# Substitutions in a nanobody designed against Si:dkey-238d18.9

The target was Si:dkey-238d18.9 from Percomorphaceae.

Target sequence, possibly a single domain of the protein: PFRFSALTRSCVVIPCSFQYGGEMVLTRGIWSKKSGGVVYHNGQSYVLDHFKGRTRLLGDLHEGNCSLEIDDIKPFDNGPFCFSAEREHEKYRFNNSCVFIIMKSPDKPVMTQVPTEVDAGSTLSVSCSVTHTCPSHPPEFSWSVPNLTSEVTHTLTTRGTWETTSTITFMVAGGDGVKSLTCTAIFWRDKQQASTVTLNVK

Starting nanobody, numbered sequentially rather than by an antibody scheme: QVQLVESGGGLVRTGGSLRLSCAASGSTLIFYNVKWYRQAPGLQREWIATIFVMVGTNYASSVEGRFTGSRENEETVYLYLNNLEPEDTAVYYCEVTHLILRESYWGQGTQVTVSS

Predicted starting complex, target first:
Amino acid sequence: PFRFSALTRSCVVIPCSFQYGGEMVLTRGIWSKKSGGVVYHNGQSYVLDHFKGRTRLLGDLHEGNCSLEIDDIKPFDNGPFCFSAEREHEKYRFNNSCVFIIMKSPDKPVMTQVPTEVDAGSTLSVSCSVTHTCPSHPPEFSWSVPNLTSEVTHTLTTRGTWETTSTITFMVAGGDGVKSLTCTAIFWRDKQQASTVTLNVK
Amino acid sequence: QVQLVESGGGLVRTGGSLRLSCAASGSTLIFYNVKWYRQAPGLQREWIATIFVMVGTNYASSVEGRFTGSRENEETVYLYLNNLEPEDTAVYYCEVTHLILRESYWGQGTQVTVSS
Repeated sequence: PFRFSALTRSCVVIPCSFQYGGEMVLTRGIWSKKSGGVVYHNGQSYVLDHFKGRTRLLGDLHEGNCSLEIDDIKPFDNGPFCFSAEREHEKYRFNNSCVFIIMKSPDKPVMTQVPTEVDAGSTLSVSCSVTHTCPSHPPEFSWSVPNLTSEVTHTLTTRGTWETTSTITFMVAGGDGVKSLTCTAIFWRDKQQASTVTLNVK
Repeated sequence: QVQLVESGGGLVRTGGSLRLSCAASGSTLIFYNVKWYRQAPGLQREWIATIFVMVGTNYASSVEGRFTGSRENEETVYLYLNNLEPEDTAVYYCEVTHLILRESYWGQGTQVTVSS
């Protein structure tokens, strides 16, 4: 459980949880590079300059959630990153592994296969899916045909990434010949990928 | 859609050991807190362990020192049951809760039977 993919310039979430309360009373949580240097702290003055403003805890430490979001992912954010806590003026390092981040570029969207021929006036549903790493800023979609109804869903994949899917349903307009249907995924911080399928309208 | 499967139960003599597994199909467990529960016939379901993400494991007093939770890979969480007694006979369940999405799922359970 040591490696997480991250889309460059997007964000990534590192999951982390611990027992809070009872005999364990923590005053604050800290994320740092294994080599030294603070990546997350509630006091910004402690945080390395190139991480200031880019890290936040997603959960509440009082609920035992130490999950970290790193935004605007840079090539040097590969880790390893480790969580520690302070208790009664002492740092308390939990006995666990640190994590690495693997930088990736976004893939092109995967579109559902459409019939090679469609009748004008018929209703067609098409889905367009991308994998990403930033659930707080999921991709937005732009379709080459106007529509009034678009459904967007989000699911976690087996590799610890998210899949966001946009589905449109529209009535095929009249007209002869081959038409193109393009789905453009617009990732956090405006990176884009697109895929196209063709329709033969009768 | 996460489907949980517990496995590793069975029949064992007093003093014996078993290893239970909680595995997810369609997802990893790296984003999930994993809790183990058991339910003996005619009794209420009892929490026995929580295996946290990255940091530690907590145990109910009834099993502390005998049971050990472990994350040995990203897909499976284990519960090692040692020095089993007939009172440990129960159906053992795992419940996983996603740290970010807050969604929970239960497995169907695996039977552990400890004979005298």

All structures and effects on binding below were computed from a model's assessment of the interface, and none was measured.

## Round 1: Asn58→Gln

Asn58→Gln, in the binder's CDR2, was expected to enhance affinity over the starting design. Asparagine had both packed against and hydrogen-bonded to target Gln19. Glutamine, one methylene longer, kept the packing without the bond, so the contacts did not explain the gain. This variant became the reference, the best design so far and the base for further substitutions.

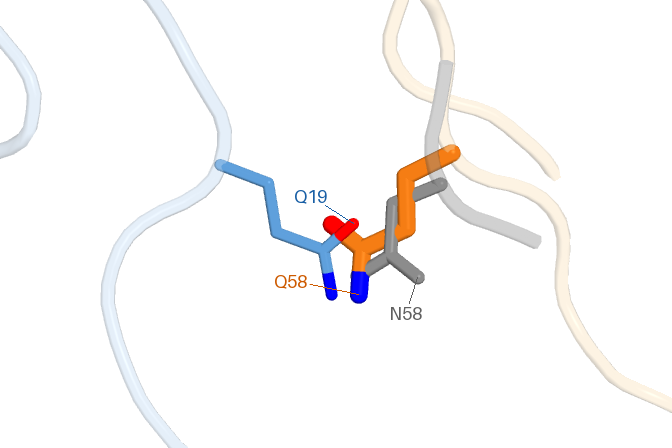
Asn58→Gln beside target Gln19, with the old side chain in gray, the new one in orange and the target in blue. These views use one predicted model apiece and draw its polar contacts as dashes; a bond that most other predictions lack is treated as absent in the text.

## Round 2: Phe52→Leu, Val53→Tyr and Val55→Leu

Together, Phe52→Leu, Val53→Tyr and Val55→Leu in CDR2 were predicted to destabilize the complex severely. Leu52 no longer reached target Phe18, Tyr53 lost the backbone-to-backbone hydrogen bond with target Ser17, and Leu55 left target Phe18 and Phe94. The binder shifted, also giving up packing against target Phe4, Trp31 and Thr158. The larger side chains at 53 and 55 may have pushed the loop out of place. The reference was kept.

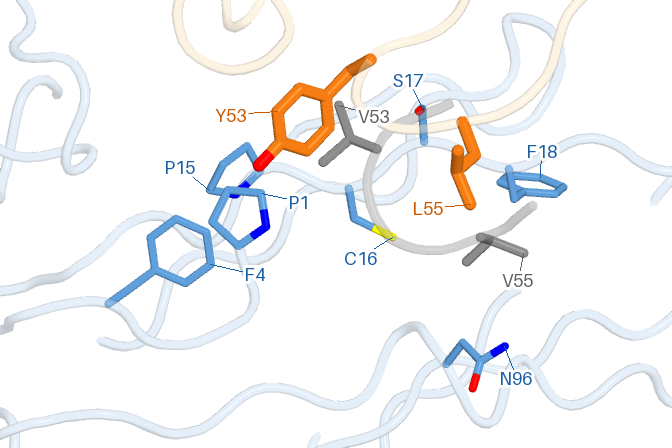
Val53→Tyr and Val55→Leu near target Pro15, Cys16, Ser17 and Phe18.

## Round 3: Met54→Lys, His98→Met and Leu99→Asn

Met54→Lys in CDR2, with His98→Met and Leu99→Asn in CDR3, was expected to reduce affinity sharply and was discarded. The variant could not be placed reliably on the target. In the reference, Met54 lay against target Trp31, Ser97, Cys98 and Val99, Leu99 covered target Pro15 through Ser17, and His98 made only glancing contact. Putting a charge and an amide where nonpolar side chains had packed was a plausible cause, since polar groups resist being taken out of water.

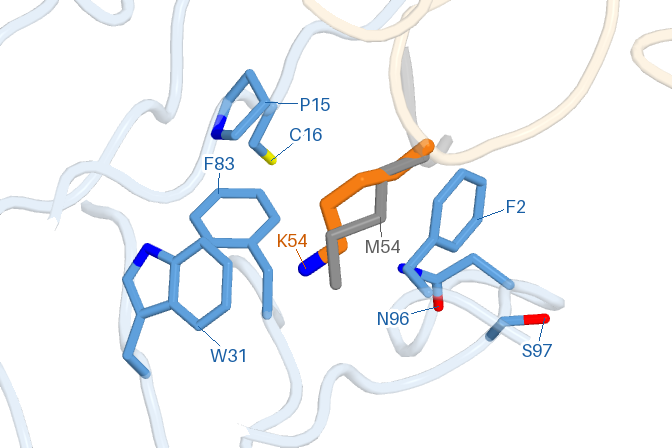
Met54→Lys, with the variant laid onto the earlier pose, near target Phe2, Trp31, Phe83 and Ser97.

## Round 4: Thr28→Val, Ile30→Tyr and Phe31→Leu

The CDR1 substitutions Thr28→Val, Ile30→Tyr and Phe31→Leu were predicted to destabilize the complex greatly, and the reference stood. Again no dependable binding pose emerged. Thr28 had rested on target Leu156 and Thr158, Ile30 on target Phe4 and Gly160, and Phe31 on target Val13, Pro15, Leu156 and Gly160. Adding a ring at 30 while removing one at 31 may have spoiled the loop's fit to this largely nonpolar surface.

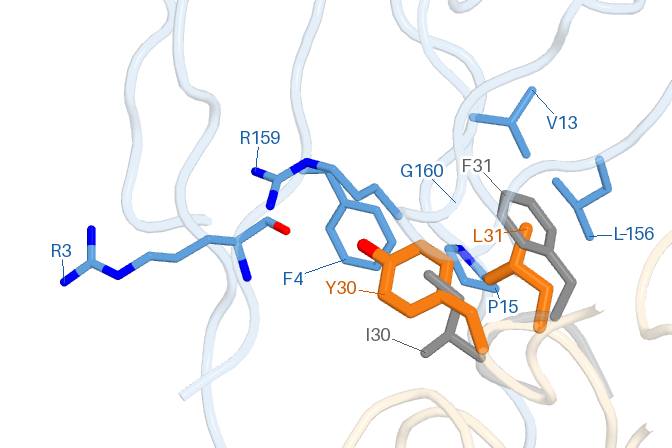
Phe31→Leu and Ile30→Tyr, laid onto the earlier pose, near target Phe4, Val13, Pro15 and Leu156.

## Round 5: Met54→Leu, Val55→Thr and Gln58→Asn

Combining Met54→Leu, Val55→Thr and Gln58→Asn in CDR2 was predicted to stabilize the complex. Leu54 kept methionine's contact with target Val99 but exchanged target Trp31, Ser97 and Cys98 for Phe2 and Cys16. Thr55 preserved valine's packing on target Phe18 and Phe94 and added a hydrogen bond to the backbone of target Ser17. Asn58, the starting residue, recovered its bond to target Gln19.

Threonine has nearly the shape of valine, with a hydroxyl replacing a methyl, which probably let it bond without disturbing the packing. No single substitution could be credited, however, and all three entered the new reference.

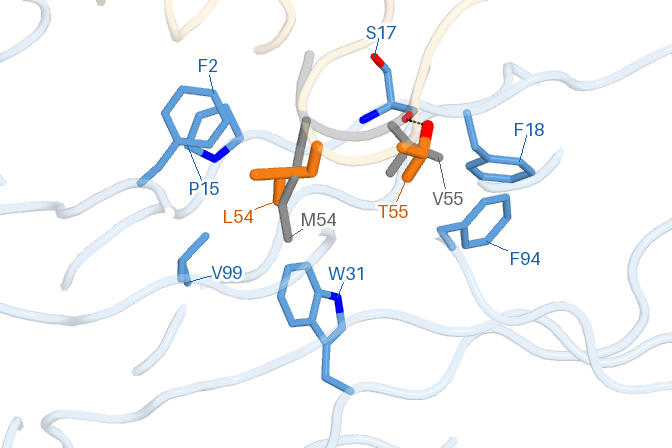
Met54→Leu and Val55→Thr among target Phe2, Ser17, Phe18, Phe94 and Val99.

## Round 6: Asn33→Asp

Asn33→Asp in CDR1 was expected to leave affinity about the same. Both residues hydrogen-bonded to target Ser17. They are similar in size and can each accept a hydrogen bond, which may be why the added negative charge mattered little. The reference retained Asn33.

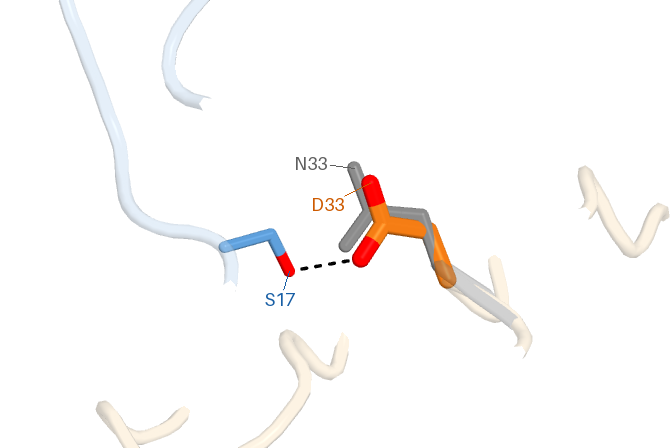
Asn33→Asp next to target Ser17.

## Round 7: Asn58→Lys

With Asn58→Lys in CDR2, the predicted stability of the complex hardly moved. Lysine still lay against target Gln19 but did not hydrogen-bond to it, while binder Leu54 gained a backbone-to-backbone bond with target Ser97. Taken with round 1, this suggested that the bond to Gln19 was dispensable. Lysine was not adopted.

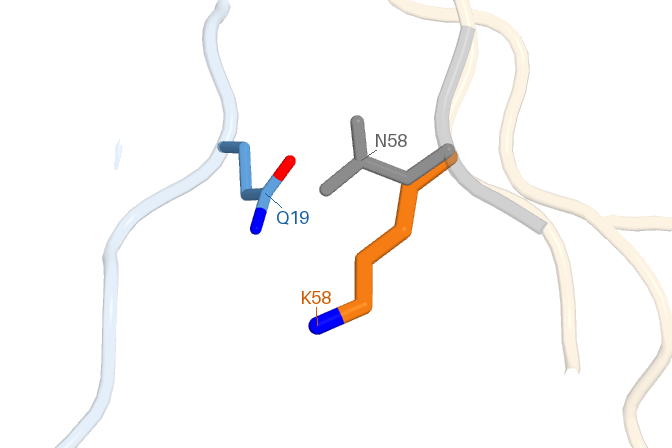
Asn58→Lys next to target Gln19.

## Round 8: Leu99→Val

Leu99→Val in CDR3 made no appreciable difference to expected affinity. The shorter valine lost contact with target Cys16 and Ser17, but kept the packing on target Pro15 and the backbone hydrogen bond to target Asn65. Those surviving interactions were apparently enough at this position. Leu99 stayed in the reference.

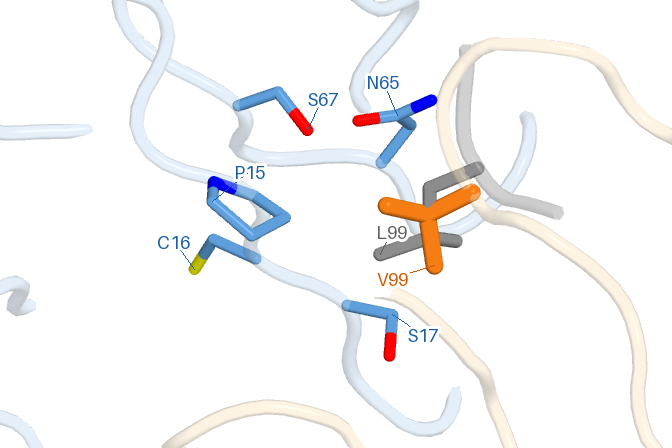
Leu99→Val near target Pro15, Cys16, Ser17 and Asn65.

## Round 9: Ile30→Ala

The CDR1 substitution Ile30→Ala was predicted neither to stabilize nor to destabilize the complex noticeably. Isoleucine had leaned on target Phe2 and Phe4, whereas alanine only grazed target Phe4 and Pro15. Most of the side chain could thus be removed at little cost, suggesting that a visible hydrophobic contact need not be an important one. The reference was unchanged.

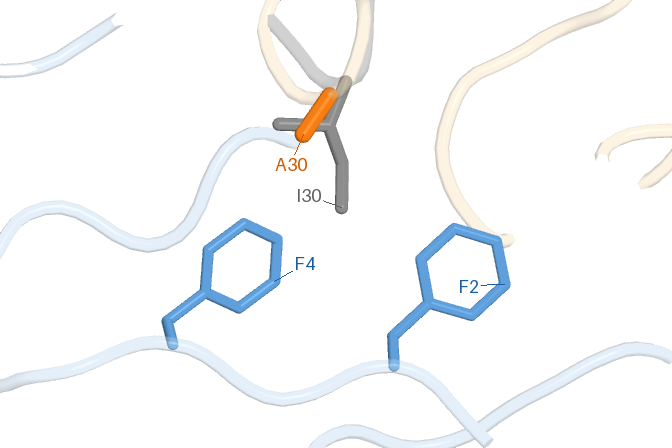
Ile30→Ala beside target Phe2 and Phe4.

## Round 10: Ile30→Val

Expected affinity after Ile30→Val was roughly level with that of the reference. Valine held on to target Phe4 but not Phe2, and Glu74 in the binder's framework gained a salt bridge with target Arg159. The changes may have offset each other, although the alanine result suggested that position 30 simply tolerated smaller residues. Ile30 was retained.

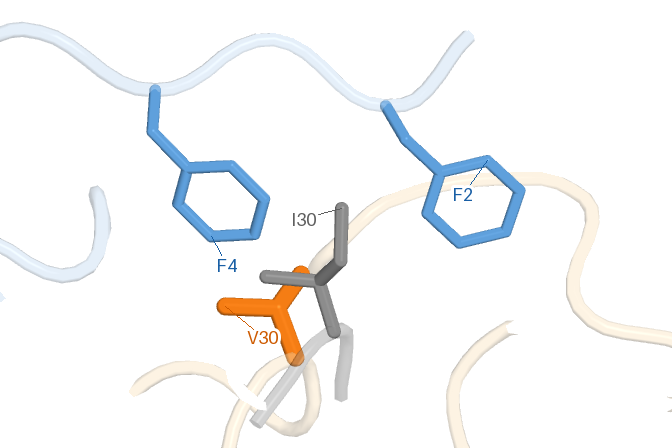
Ile30→Val beside target Phe2 and Phe4.

## Round 11: Phe31→Ile and Ile100→Val

Pairing Phe31→Ile in CDR1 with Ile100→Val in CDR3 was expected to reduce affinity. Ile31 remained on target Pro15 but traded target Gly160 for Leu156. Ile100 had packed against target Val13, which the shorter valine merely brushed. Both side chains became smaller, and either could have left the nonpolar surface less well covered. Neither was carried forward.

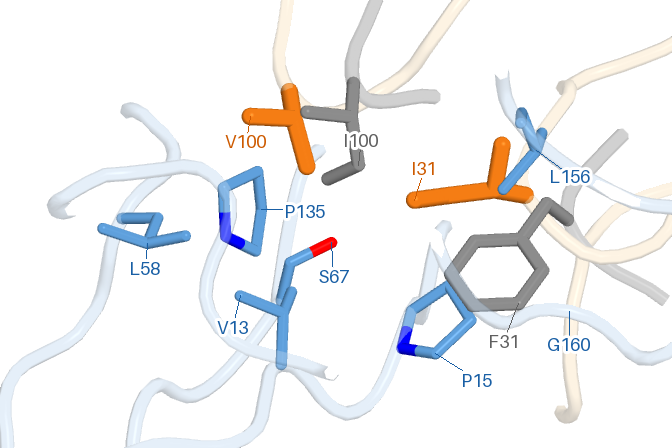
Phe31→Ile and Ile100→Val near target Val13, Pro15, Leu156 and Gly160.

## Round 12: Ile30→Gly, Phe31→Leu and Phe52→Ala

Ile30→Gly and Phe31→Leu in CDR1, with Phe52→Ala in CDR2, were predicted to destabilize the complex. The binder adopted a different pose, in which positions 30 and 31 left target Phe2, Phe4, Pro15 and Gly160 for the vicinity of target His154 and Trp162. Phe52 had spanned target Ser17 through Gln19, but alanine found no consistent partner. Stripping so much bulk from both loops probably left too little to hold the original pose, and the variant was set aside.

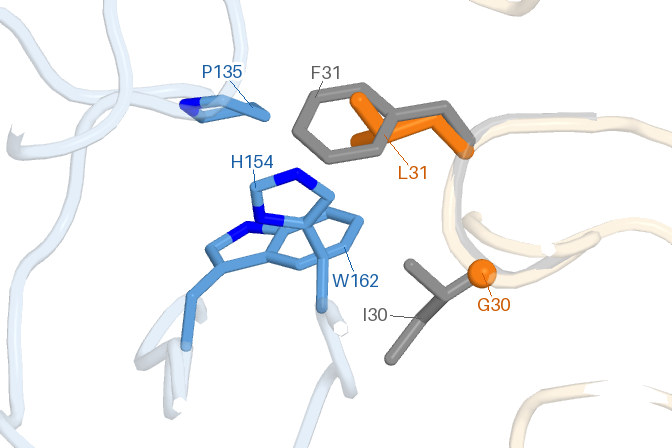
Phe31→Leu and Ile30→Gly, with the old binder laid onto the new pose, near target Pro135, His154 and Trp162.

## Round 13: Leu54→Val and Thr55→Arg

Leu54→Val and Thr55→Arg in CDR2 were together expected to reduce affinity, so the reference held. Val54 lost target Phe2 and Val99, though it kept Cys16 and reached Phe94. Arg55 lost threonine's bond to target Ser17 and its packing on Phe18. New backbone hydrogen bonds joined Val54 to target Ser17, and Arg55 and Thr57 to target Gln19, while binder Val53 came away from target Pro15 and Cys16. The loop seemed to have slid along the target, gaining bonds that did not repay the lost packing.

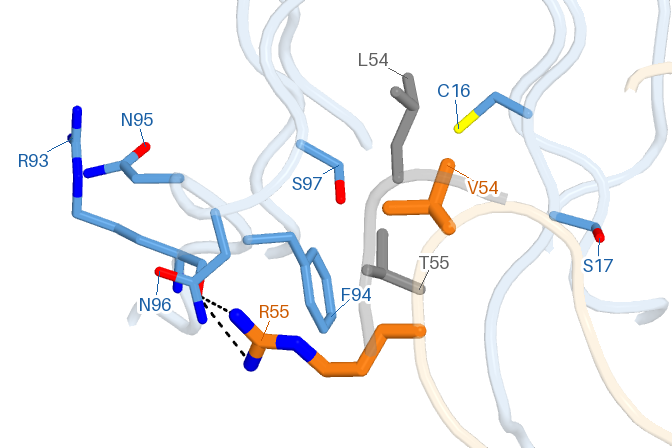
Leu54→Val and Thr55→Arg near target Cys16, Ser17, Phe94 and Asn96.

## Round 14: Phe31→Leu and Leu101→Ile

Phe31→Leu in CDR1 plus Leu101→Ile in CDR3 was predicted to destabilize the complex strongly and was rejected. Leu31 kept the contacts with target Pro15 and Gly160 and added Leu156, while Ile101 lost leucine's packing on target Trp162. The missing ring at 31 or the altered branching at 101 could have mattered, but these modest contact changes did not account for so large an effect.

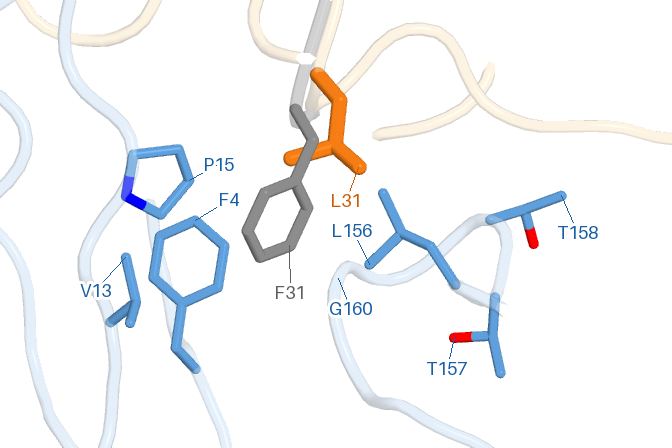
Phe31→Leu among target Phe4, Val13, Pro15, Leu156 and Gly160.

## Round 15: Thr28→Ala and His98→Asn

Thr28→Ala in CDR1 plus His98→Asn in CDR3 was expected to enhance affinity. Thr28 had only skimmed target Thr158 through Gly160, whereas Ala28 packed against Thr158 and formed a backbone-to-backbone hydrogen bond with target Thr157. Position 98 stayed in marginal contact with target Leu156. Elsewhere, binder Phe31 and Ile100 both reached target Trp162, and binder Glu74 met target Phe2.

The small alanine may have let CDR1 approach closely enough to pair with the target strand, although a contribution from Asn98 could not be excluded. Both substitutions passed into the reference.

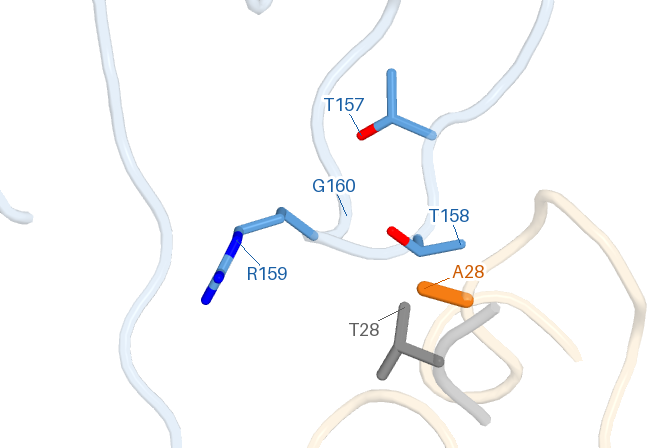
Thr28→Ala beside target Thr157, Thr158, Arg159 and Gly160.

## Round 16: Phe31→Trp, Val53→Leu and Leu54→Phe

Phe31→Trp in CDR1, with Val53→Leu and Leu54→Phe in CDR2, was expected to reduce affinity greatly. Trp31 lost contact with target Trp162, and Leu53 lost the backbone-to-backbone bond with target Ser17. Phe54 gave up target Cys16 for Phe4 and Pro15, and the backbone bond of binder Ala28 moved from target Thr157 to Thr158. Every substitution added bulk, which may have crowded an already close fit. None was kept.

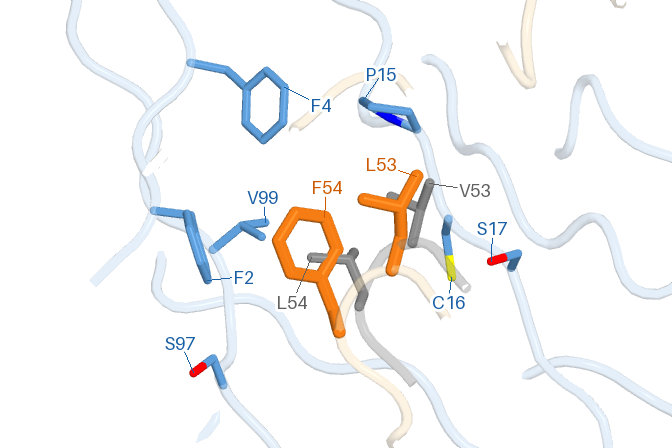
Leu54→Phe and Val53→Leu near target Phe2, Phe4, Pro15, Cys16 and Ser17.

## Round 17: Thr55→Ser and Leu99→Ser

Thr55→Ser in CDR2 and Leu99→Ser in CDR3 were jointly predicted to destabilize the complex severely, leaving the reference in place. The modelled pose was too uncertain to assign new contacts. Thr55 had packed against target Ser17, Phe18 and Phe94, and Leu99 against target Pro15 through Ser17 and Asn65. Because valine had been tolerated at 99, losing nonpolar character there was a reasonable suspect, but the methyl removed at 55 may also have counted.

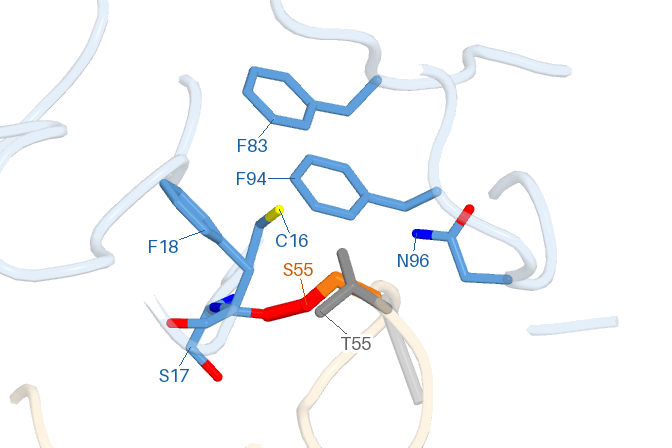
Thr55→Ser near target Ser17, Phe18, Phe83 and Phe94.

## Round 18: Thr55→Val and Ile100→Met

Thr55→Val in CDR2 with Ile100→Met in CDR3 was expected to reduce affinity and was not adopted. Valine still packed on target Phe18 and Phe94 but had no hydroxyl to offer the backbone of target Ser17. Met100 kept target Trp162 and lost Val13. Packing also lapsed between binder Phe31 and target Trp162, and between binder Leu99 and target Asn65. The result fitted a useful role for the Thr55 hydroxyl, as in round 5, without isolating it.

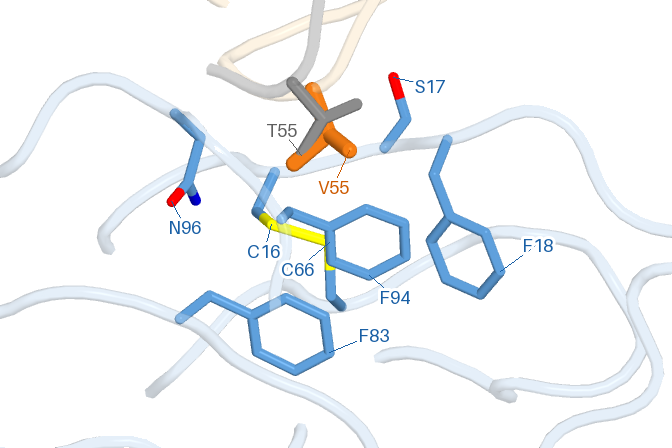
Thr55→Val near target Ser17, Phe18, Phe83 and Phe94.

## The final design

The best design was the reference from round 15, carrying Thr28→Ala, Met54→Leu, Val55→Thr and His98→Asn. It was predicted to form a far more stable complex than the starting nanobody, and its interface was modelled with confidence.

Final sequence: QVQLVESGGGLVRTGGSLRLSCAASGSALIFYNVKWYRQAPGLQREWIATIFVLTGTNYASSVEGRFTGSRENEETVYLYLNNLEPEDTAVYYCEVTNLILRESYWGQGTQVTVSS

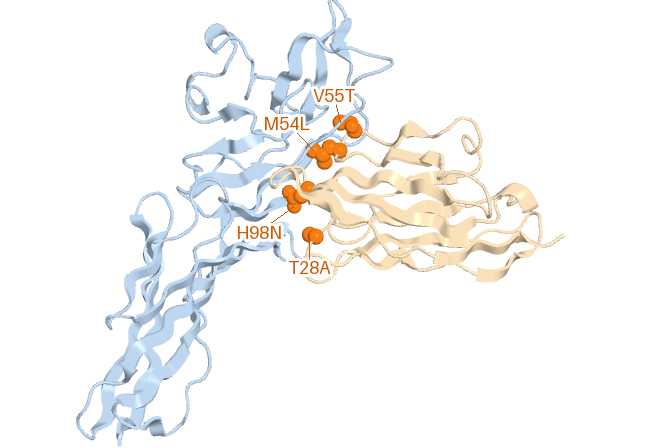
The whole final complex, with the target in pale blue, the binder in pale orange and the side chains that differ from the start as orange spheres.

## What the predictions favored

The predictions favored a CDR2 fitted closely along target Pro15 through Gln19. That meant an aromatic Phe52, a compact Val53 whose backbone paired with target Ser17, and an aliphatic Leu54 against target Phe2, Cys16 and Val99. Thr55 supplied both packing and a hydrogen bond to the target backbone.

In CDR1 they favored a small residue at 28 beside target Thr157, and phenylalanine at 31 among target Phe4, Pro15, Leu156 and Trp162. Every variant that replaced Phe31 fared worse, though each carried other substitutions. In CDR3 they favored leucine or valine at 99 on target Pro15, Ile100 on target Val13 and Trp162, and Leu101 on that same tryptophan. Binder Arg102 formed a salt bridge with target Glu63, but its importance went untested. There was more latitude for smaller aliphatic residues at binder position 30, aspartate at 33, and glutamine or lysine at 58.

The predictions disfavored extra bulk at binder position 53, positive charges at 54 or 55, small polar residues at 99, and loss of the rings at 31 and 52. All of these warnings came from combined substitutions, so they applied more firmly to the combinations than to any one residue.